Designing a nanobody against a Pseudonocardiaceae DUF6292 domain-containing protein

Target: METVRNTKAERGLDRYVAMITDGLGVTETPSYTDVTSPAIAYIELAEPFPLFPNRPAALLWDETFGWAAAIEAASGRDWVMVAYLGMAVLPHPDMVVAFARRLQRGNHVDGPFPPHLTACDDLAYRLAAYAPSQH

Starting nanobody, numbered sequentially along its chain: QVQLVQSGGGLVQAGGSLRLSCAASVRLSSIWRIGWYRQAPGKQRELVADIYLGGGTVYADSGKGRFTISRDNAKNTVYLQMNRLKPEDTAVYYCHAIVILGGLARAWGQGTQVTVSS

This is the structural model for those sequences.
Amino acid sequence: METVRNTKAERGLDRYVAMITDGLGVTETPSYTDVTSPAIAYIELAEPFPLFPNRPAALLWDETFGWAAAIEAASGRDWVMVAYLGMAVLPHPDMVVAFARRLQRGNHVDGPFPPHLTACDDLAYRLAAYAPSQH
Amino acid sequence: QVQLVQSGGGLVQAGGSLRLSCAASVRLSSIWRIGWYRQAPGKQRELVADIYLGGGTVYADSGKGRFTISRDNAKNTVYLQMNRLKPEDTAVYYCHAIVILGGLARAWGQGTQVTVSS
């Protein structure tokens, strides 16, 4: 869903992602957010996952499947999904940090299949709650 | 710069079928998600179907059970098979992709008219 008046949701997604990058300590790597439908986010990780050495890694988020981890294939042009966080479309930032830390430690996570998540009908409202102007 | 070239569409009687195609200028394995949105006159653009990197699919309720999204990686092309078409399916159908190329980028196709006559 795309709206003309979702500026608070935009700042909310930015802040939500910033809380995650702060928790991961990757404030110097690129991140990207976009709240136009479908809403998405991207966080480049500073180091590869141990199970996939020498492959660039990222966290991906969308309003349908929530957070996932992906790696760049050896060719440098293709991407491979490693795992989905599951649980919820917009989980607490601490859950996303913990998900990434499990992969960074080489621990097992659920497979690369998209989860069946409950639709987040109030996504714009929940994102707006993260906006900085509320404190 | 990613380009999406659409083909298919046209006029069909209710109950008929159409197959839409969307050819991408990059490998589908560099595309995080790709699928179709549609927009009828006076309505908001809505999701019809998506297919994700790794193979997951999403279908809007309006086309569930009648529409099938699929891909051919060798041709960098995705297809939307639309069966048992209804007049309510009349809209412009847009291919949309989110691509991972040093970050994320969105691309939209040019749009394809689908008209279902009663």

All structures and binding effects here come from computation, not experiment.

1. In the model, does Leu53Ala tighten or loosen the complex? Result: It loosens it greatly. The binder's Leu53, in CDR2, rests against the target's Trp79 and Met81. With alanine, no reliable binding arrangement emerges, suggesting that this greasy patch needs more than a methyl group to cover it.

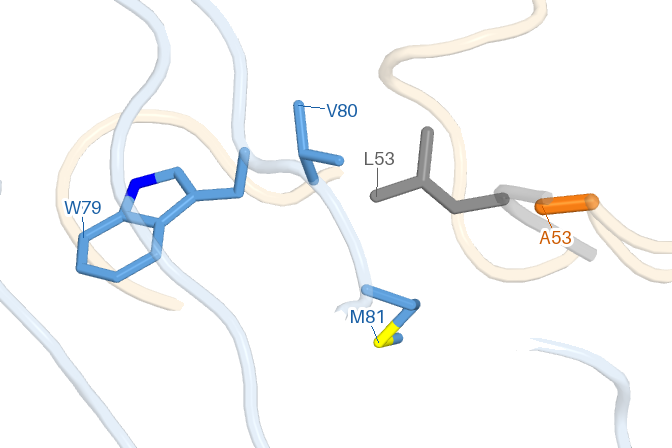
Leu53Ala beside Trp79, Val80 and Met81, with the old side chain gray, the new one orange and target residues blue. Each close-up shows one of several predicted models, with close polar atoms joined by dashes; some don't hold up in repeat predictions, and the text doesn't count them.

2. Does Ile100Phe/Gly103Pro reduce predicted binding? Result: Yes, it does. In CDR3, Ile100 meets the target's Trp79, and phenylalanine also reaches Tyr42 and Leu60. Proline loses Gly103's glancing touch on the target's Tyr42. Either the bulkier ring or a stiffer loop could be responsible.

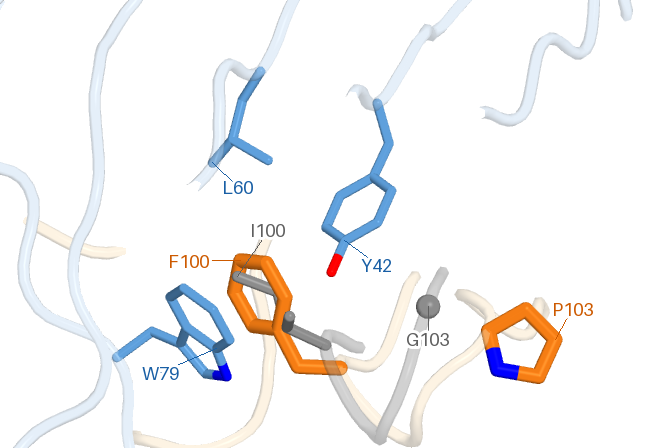
Ile100Phe/Gly103Pro with the target's Tyr42, Leu60 and Trp79.

3. Going by the predictions, would I regret ordering Ile98Met/Ile100Ser? Result: Probably; binding gets much worse. These CDR3 isoleucines cover the target's Ile40 and Trp79, respectively, and the variant cannot be placed with confidence. Flexible methionine and small, polar serine may both be poor substitutes for branched hydrocarbon.

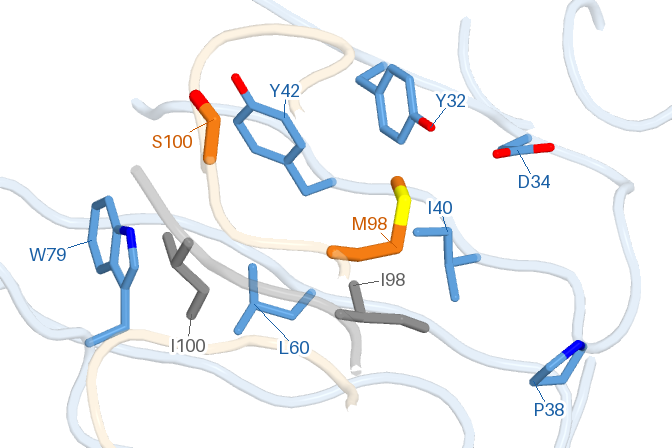
Ile98Met/Ile100Ser near the target's Ile40, Leu60 and Trp79.

4. Does Trp32Phe/Ile100Leu make the binder bind better in the model? Result: No, it binds far worse. Trp32, in CDR1, spreads across the target's Ile40, Leu60, Trp61 and Asp62, while Ile100 meets its Trp79. Both swaps stay hydrophobic, yet the docking becomes uncertain, so shape probably matters too.

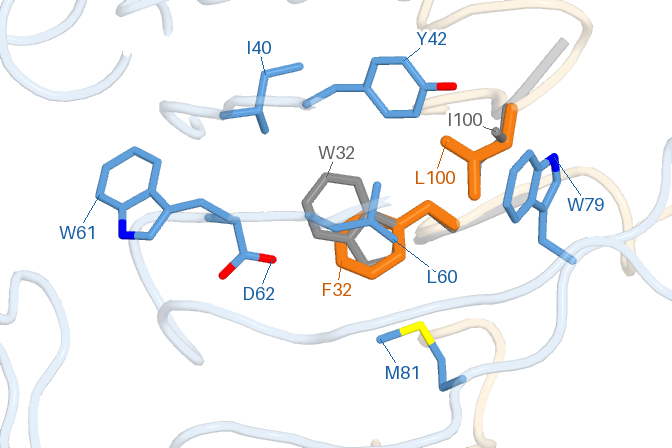
Trp32Phe/Ile100Leu with the target's Ile40, Leu60, Trp61, Asp62 and Trp79.

5. Is Trp32Tyr/Gly103Val predicted to bind worse than the parent sequence, the best design so far? Result: Yes, worse. Tyrosine keeps the target's Leu60, reaches Met81 and hydrogen-bonds to Asp62, but gives up Ile40 and Trp61. Valine, like glycine, only grazes the target's Tyr42, and the binder's Ser30 gains a hydrogen bond to the target's Arg77 backbone. The smaller ring may cost more than these bonds repay, though valine could also strain CDR3.

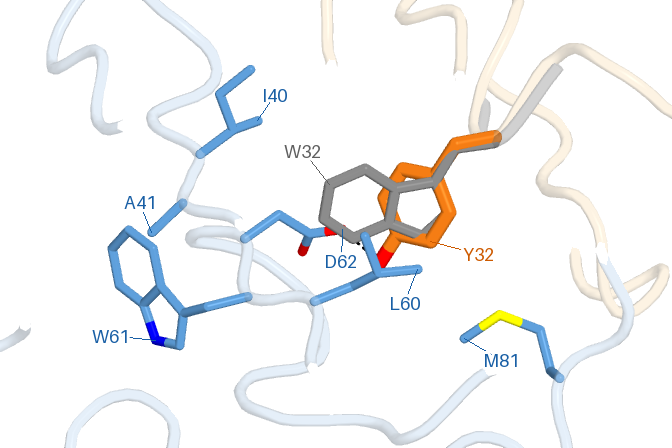
Trp32Tyr with the target's Ile40, Leu60, Trp61, Asp62 and Met81.

6. Is my colleague right that Ile100Asn binds more poorly in the model? Result: Yes, and by a wide margin. Isoleucine's contact with the target's Trp79 gives way to no dependable pose at all. Asparagine is similar in size but polar, so this site probably needs a hydrophobic side chain.

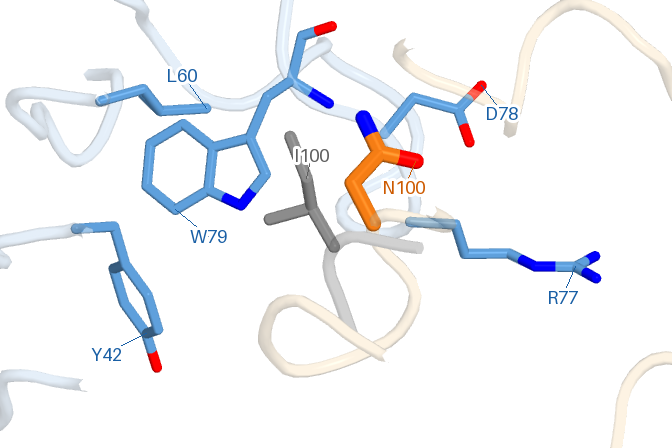
Ile100Asn near the target's Tyr42, Leu60 and Trp79.

7. Does Ser30Val/Gly54Asp tighten or loosen the modelled complex? Result: Neither; it is about the same. In CDR1, valine skims the target's Arg77 and Asp78 as serine does, and brushes Trp79. In CDR2, where glycine has no lasting partner, aspartate meets the target's Met81 and hydrogen-bonds to Tyr84. The binder's Trp32 also reaches Met81, and its Tyr52 bonds to the target's Asp62. These additions bring no net gain, so the parent sequence stays.

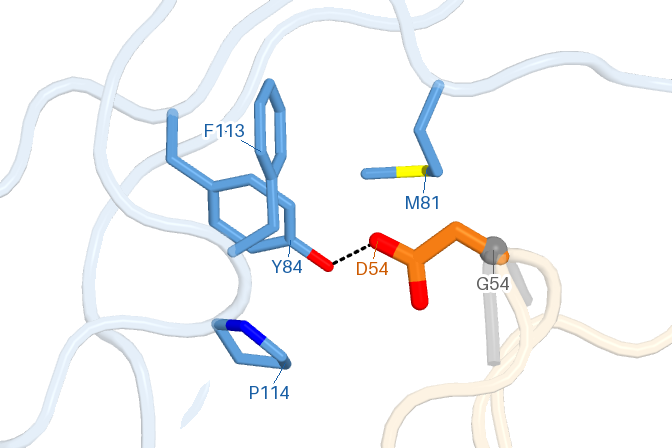
Gly54Asp beside the target's Met81 and Tyr84.

8. Does Leu53Met/Val58Asn reduce predicted binding? Result: Yes, sharply. Leu53 normally lies against the target's Trp79 and Met81, and Val58, also in CDR2, against its Phe65. The variant has no trustworthy docked arrangement. A polar amide may suit Phe65 poorly, or methionine may fit less snugly than leucine.

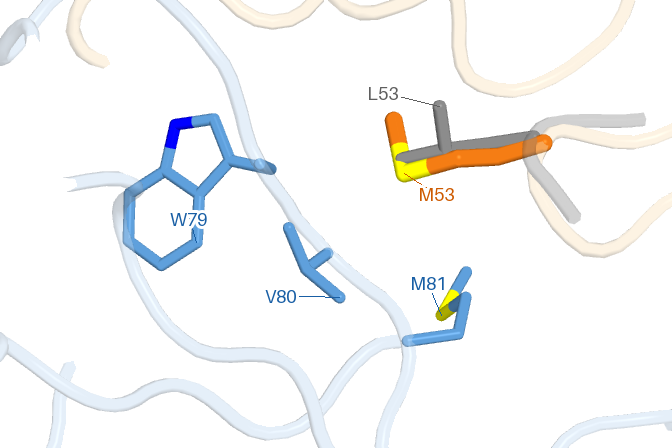
Leu53Met with the target's Trp79, Val80 and Met81.

9. Is Ser30Lys a swap the predictions would make me regret? Result: Not really; binding is about unchanged. Serine only skirts the target's Arg77 and Asp78, whereas lysine leans on Arg77, bringing positive charges together. The binder's Leu53 also loses the target's Met81. Added contact may offset these costs, and the swap is not kept.

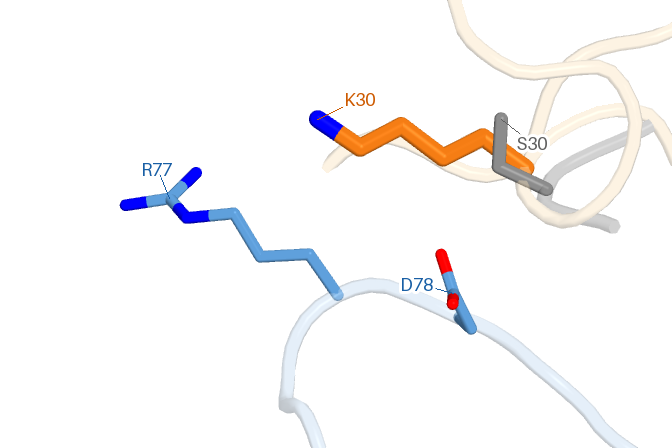
Ser30Lys beside the target's Arg77 and Asp78.

10. Does Gly56Ser improve modelled binding? Result: Yes, binding goes up. In CDR2, glycine scarcely reaches the target's Pro114, while serine sits against it. A small side chain plausibly fills a gap at the edge of the interface. Ser56 joins the parent sequence.

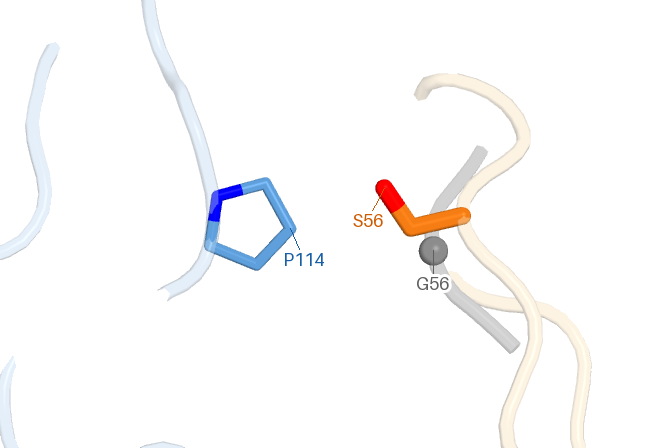
Gly56Ser beside the target's Pro114.

11. Is Leu53Trp worse at binding than the parent sequence in the model? Result: Yes, much worse. Tryptophan keeps the target's Met81 but trades Trp79 for Val80 and Pro112, and the binder's Ser29 loses its backbone hydrogen bond with Trp79. The binder's Ser30, Ile100 and Arg106 gain contacts with the target's Arg77, Leu60 and Ile40, respectively. In these surroundings, the large ring seems to disturb the grip on Trp79.

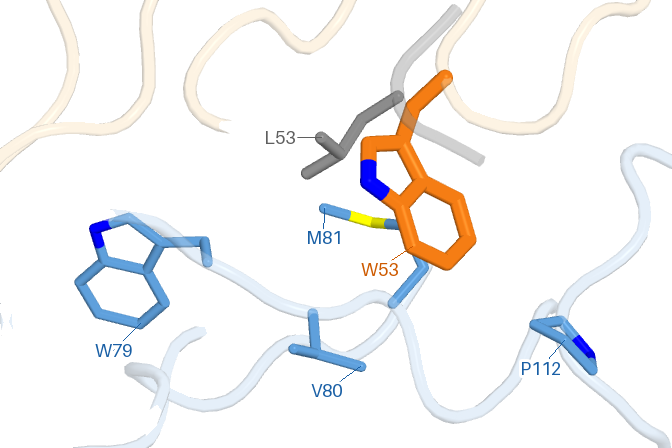
Leu53Trp with the target's Trp79, Val80, Met81 and Pro112.

12. My colleague expects Leu101Arg to weaken binding; does the model agree? Result: No, it predicts stronger binding. Neither residue at this CDR3 position touches the target consistently, so the contacts do not explain the gain. Arg101 is carried forward alongside Ser56.

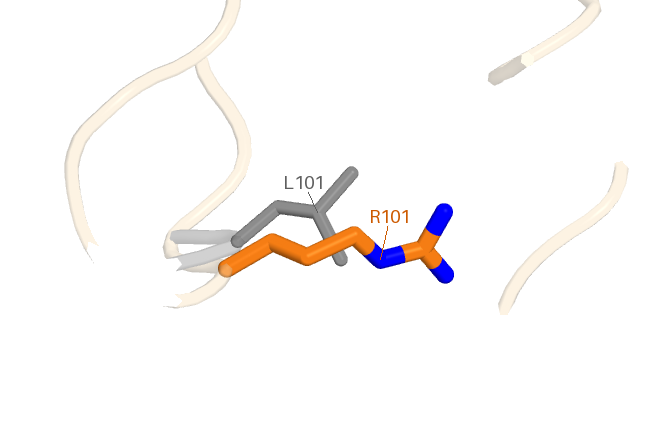
Leu101Arg, with no target residue close enough to draw.

13. Does His96Ile/Arg106Tyr tighten or loosen the computed complex? Result: It loosens it considerably. In CDR3, Arg106 forms a salt bridge with the target's Asp34 and hydrogen bonds with Thr36 and the Pro38 backbone; tyrosine merely rests on Ile40. Isoleucine drops His96's contact with the target's Pro38, which the binder's Ile98 picks up. Losing arginine's polar network is the likelier cause, though neither swap is tested alone.

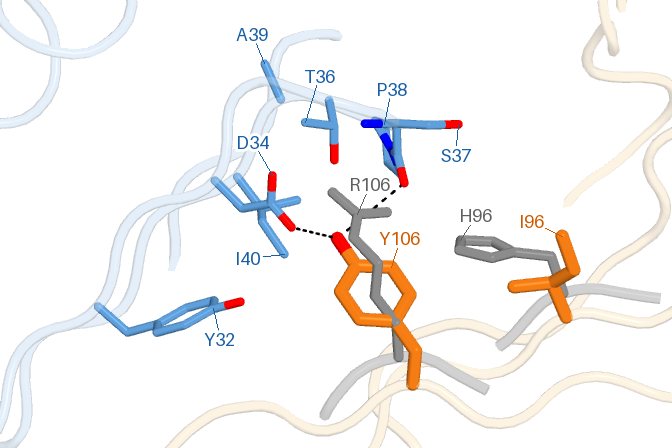
His96Ile/Arg106Tyr with the target's Asp34, Thr36, Pro38 and Ile40.

14. Does Ile100Leu reduce predicted binding? Result: Yes, it does. Leucine keeps the target's Trp79 and adds Leu60, but the binder's Trp32 loses the target's Ile40. Moving the side chain's branch point may unsettle the neighboring fit.

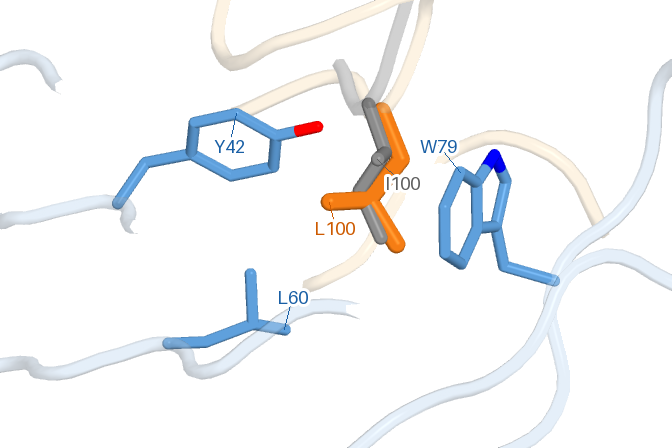
Ile100Leu near the target's Tyr42, Leu60 and Trp79.

15. On the model's evidence, would I regret ordering Tyr52His/Leu53Trp? Result: No, it improves binding. In CDR2, histidine keeps Tyr52's contact with the target's Phe65, leaves Asp62, reaches Pro114 and hydrogen-bonds to Tyr84. Tryptophan now covers the target's Trp79, Val80 and Met81 and bonds to the Trp79 backbone. The binder's Trp32 trades the target's Ile40 and Trp61 for Ala68, Met81 and a hydrogen bond to Asp62, while Ser56 leaves Pro114. The smaller histidine may let tryptophan settle as it cannot in variant 11, although that variant also lacks Arg101. Both swaps are kept.

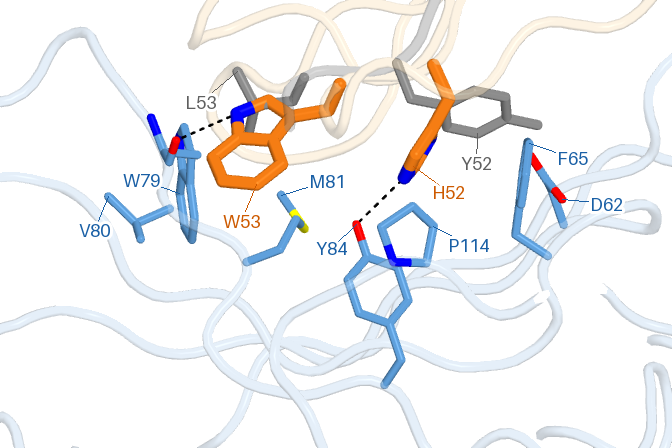
Tyr52His/Leu53Trp with the target's Phe65, Trp79, Met81, Tyr84 and Pro114.

The best design overall, Tyr52His/Leu53Trp/Gly56Ser/Leu101Arg, has a confidently modelled interface and is predicted to bind far better than the start: QVQLVQSGGGLVQAGGSLRLSCAASVRLSSIWRIGWYRQAPGKQRELVADIHWGGSTVYADSGKGRFTISRDNAKNTVYLQMNRLKPEDTAVYYCHAIVIRGGLARAWGQGTQVTVSS

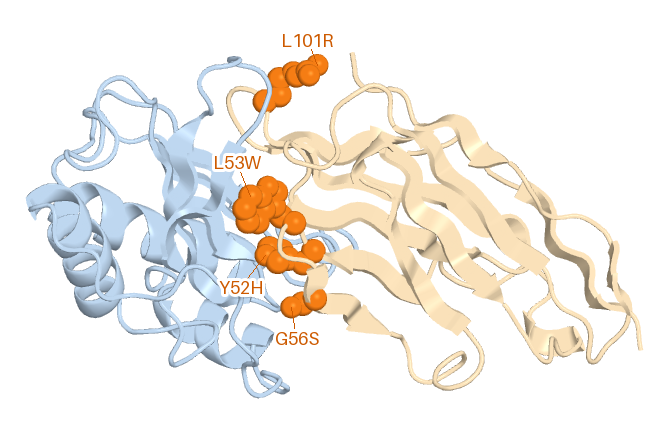
The whole final complex, with the target pale blue, the binder pale orange and side chains that differ from the start as orange spheres.

The predictions favor a binder that covers the target's hydrophobic strands with well-fitted side chains: tryptophan at 32 over Leu60 and Met81, isoleucines at 98 and 100 over Ile40 and Trp79, and valine at 58 against Phe65. Binder position 53 suits leucine, or better, tryptophan together with His52, apparently so long as it stays on the target's Trp79. Serine at 56 and arginine at 101 also help.

Around this core, the favored design pairs Arg27, Arg33 and Arg106 with the target's Asp78, Asp62 and Asp34, respectively, and keeps Ser29's backbone bond to the target's Trp79. Binder position 30 appears tolerant. The predictions argue against alanine at 53, tryptophan there in the original surroundings, and polar residues or even leucine at 100. Less certainly, since these swaps come only in pairs, they discourage shrinking Trp32 or replacing Gly103 or Arg106.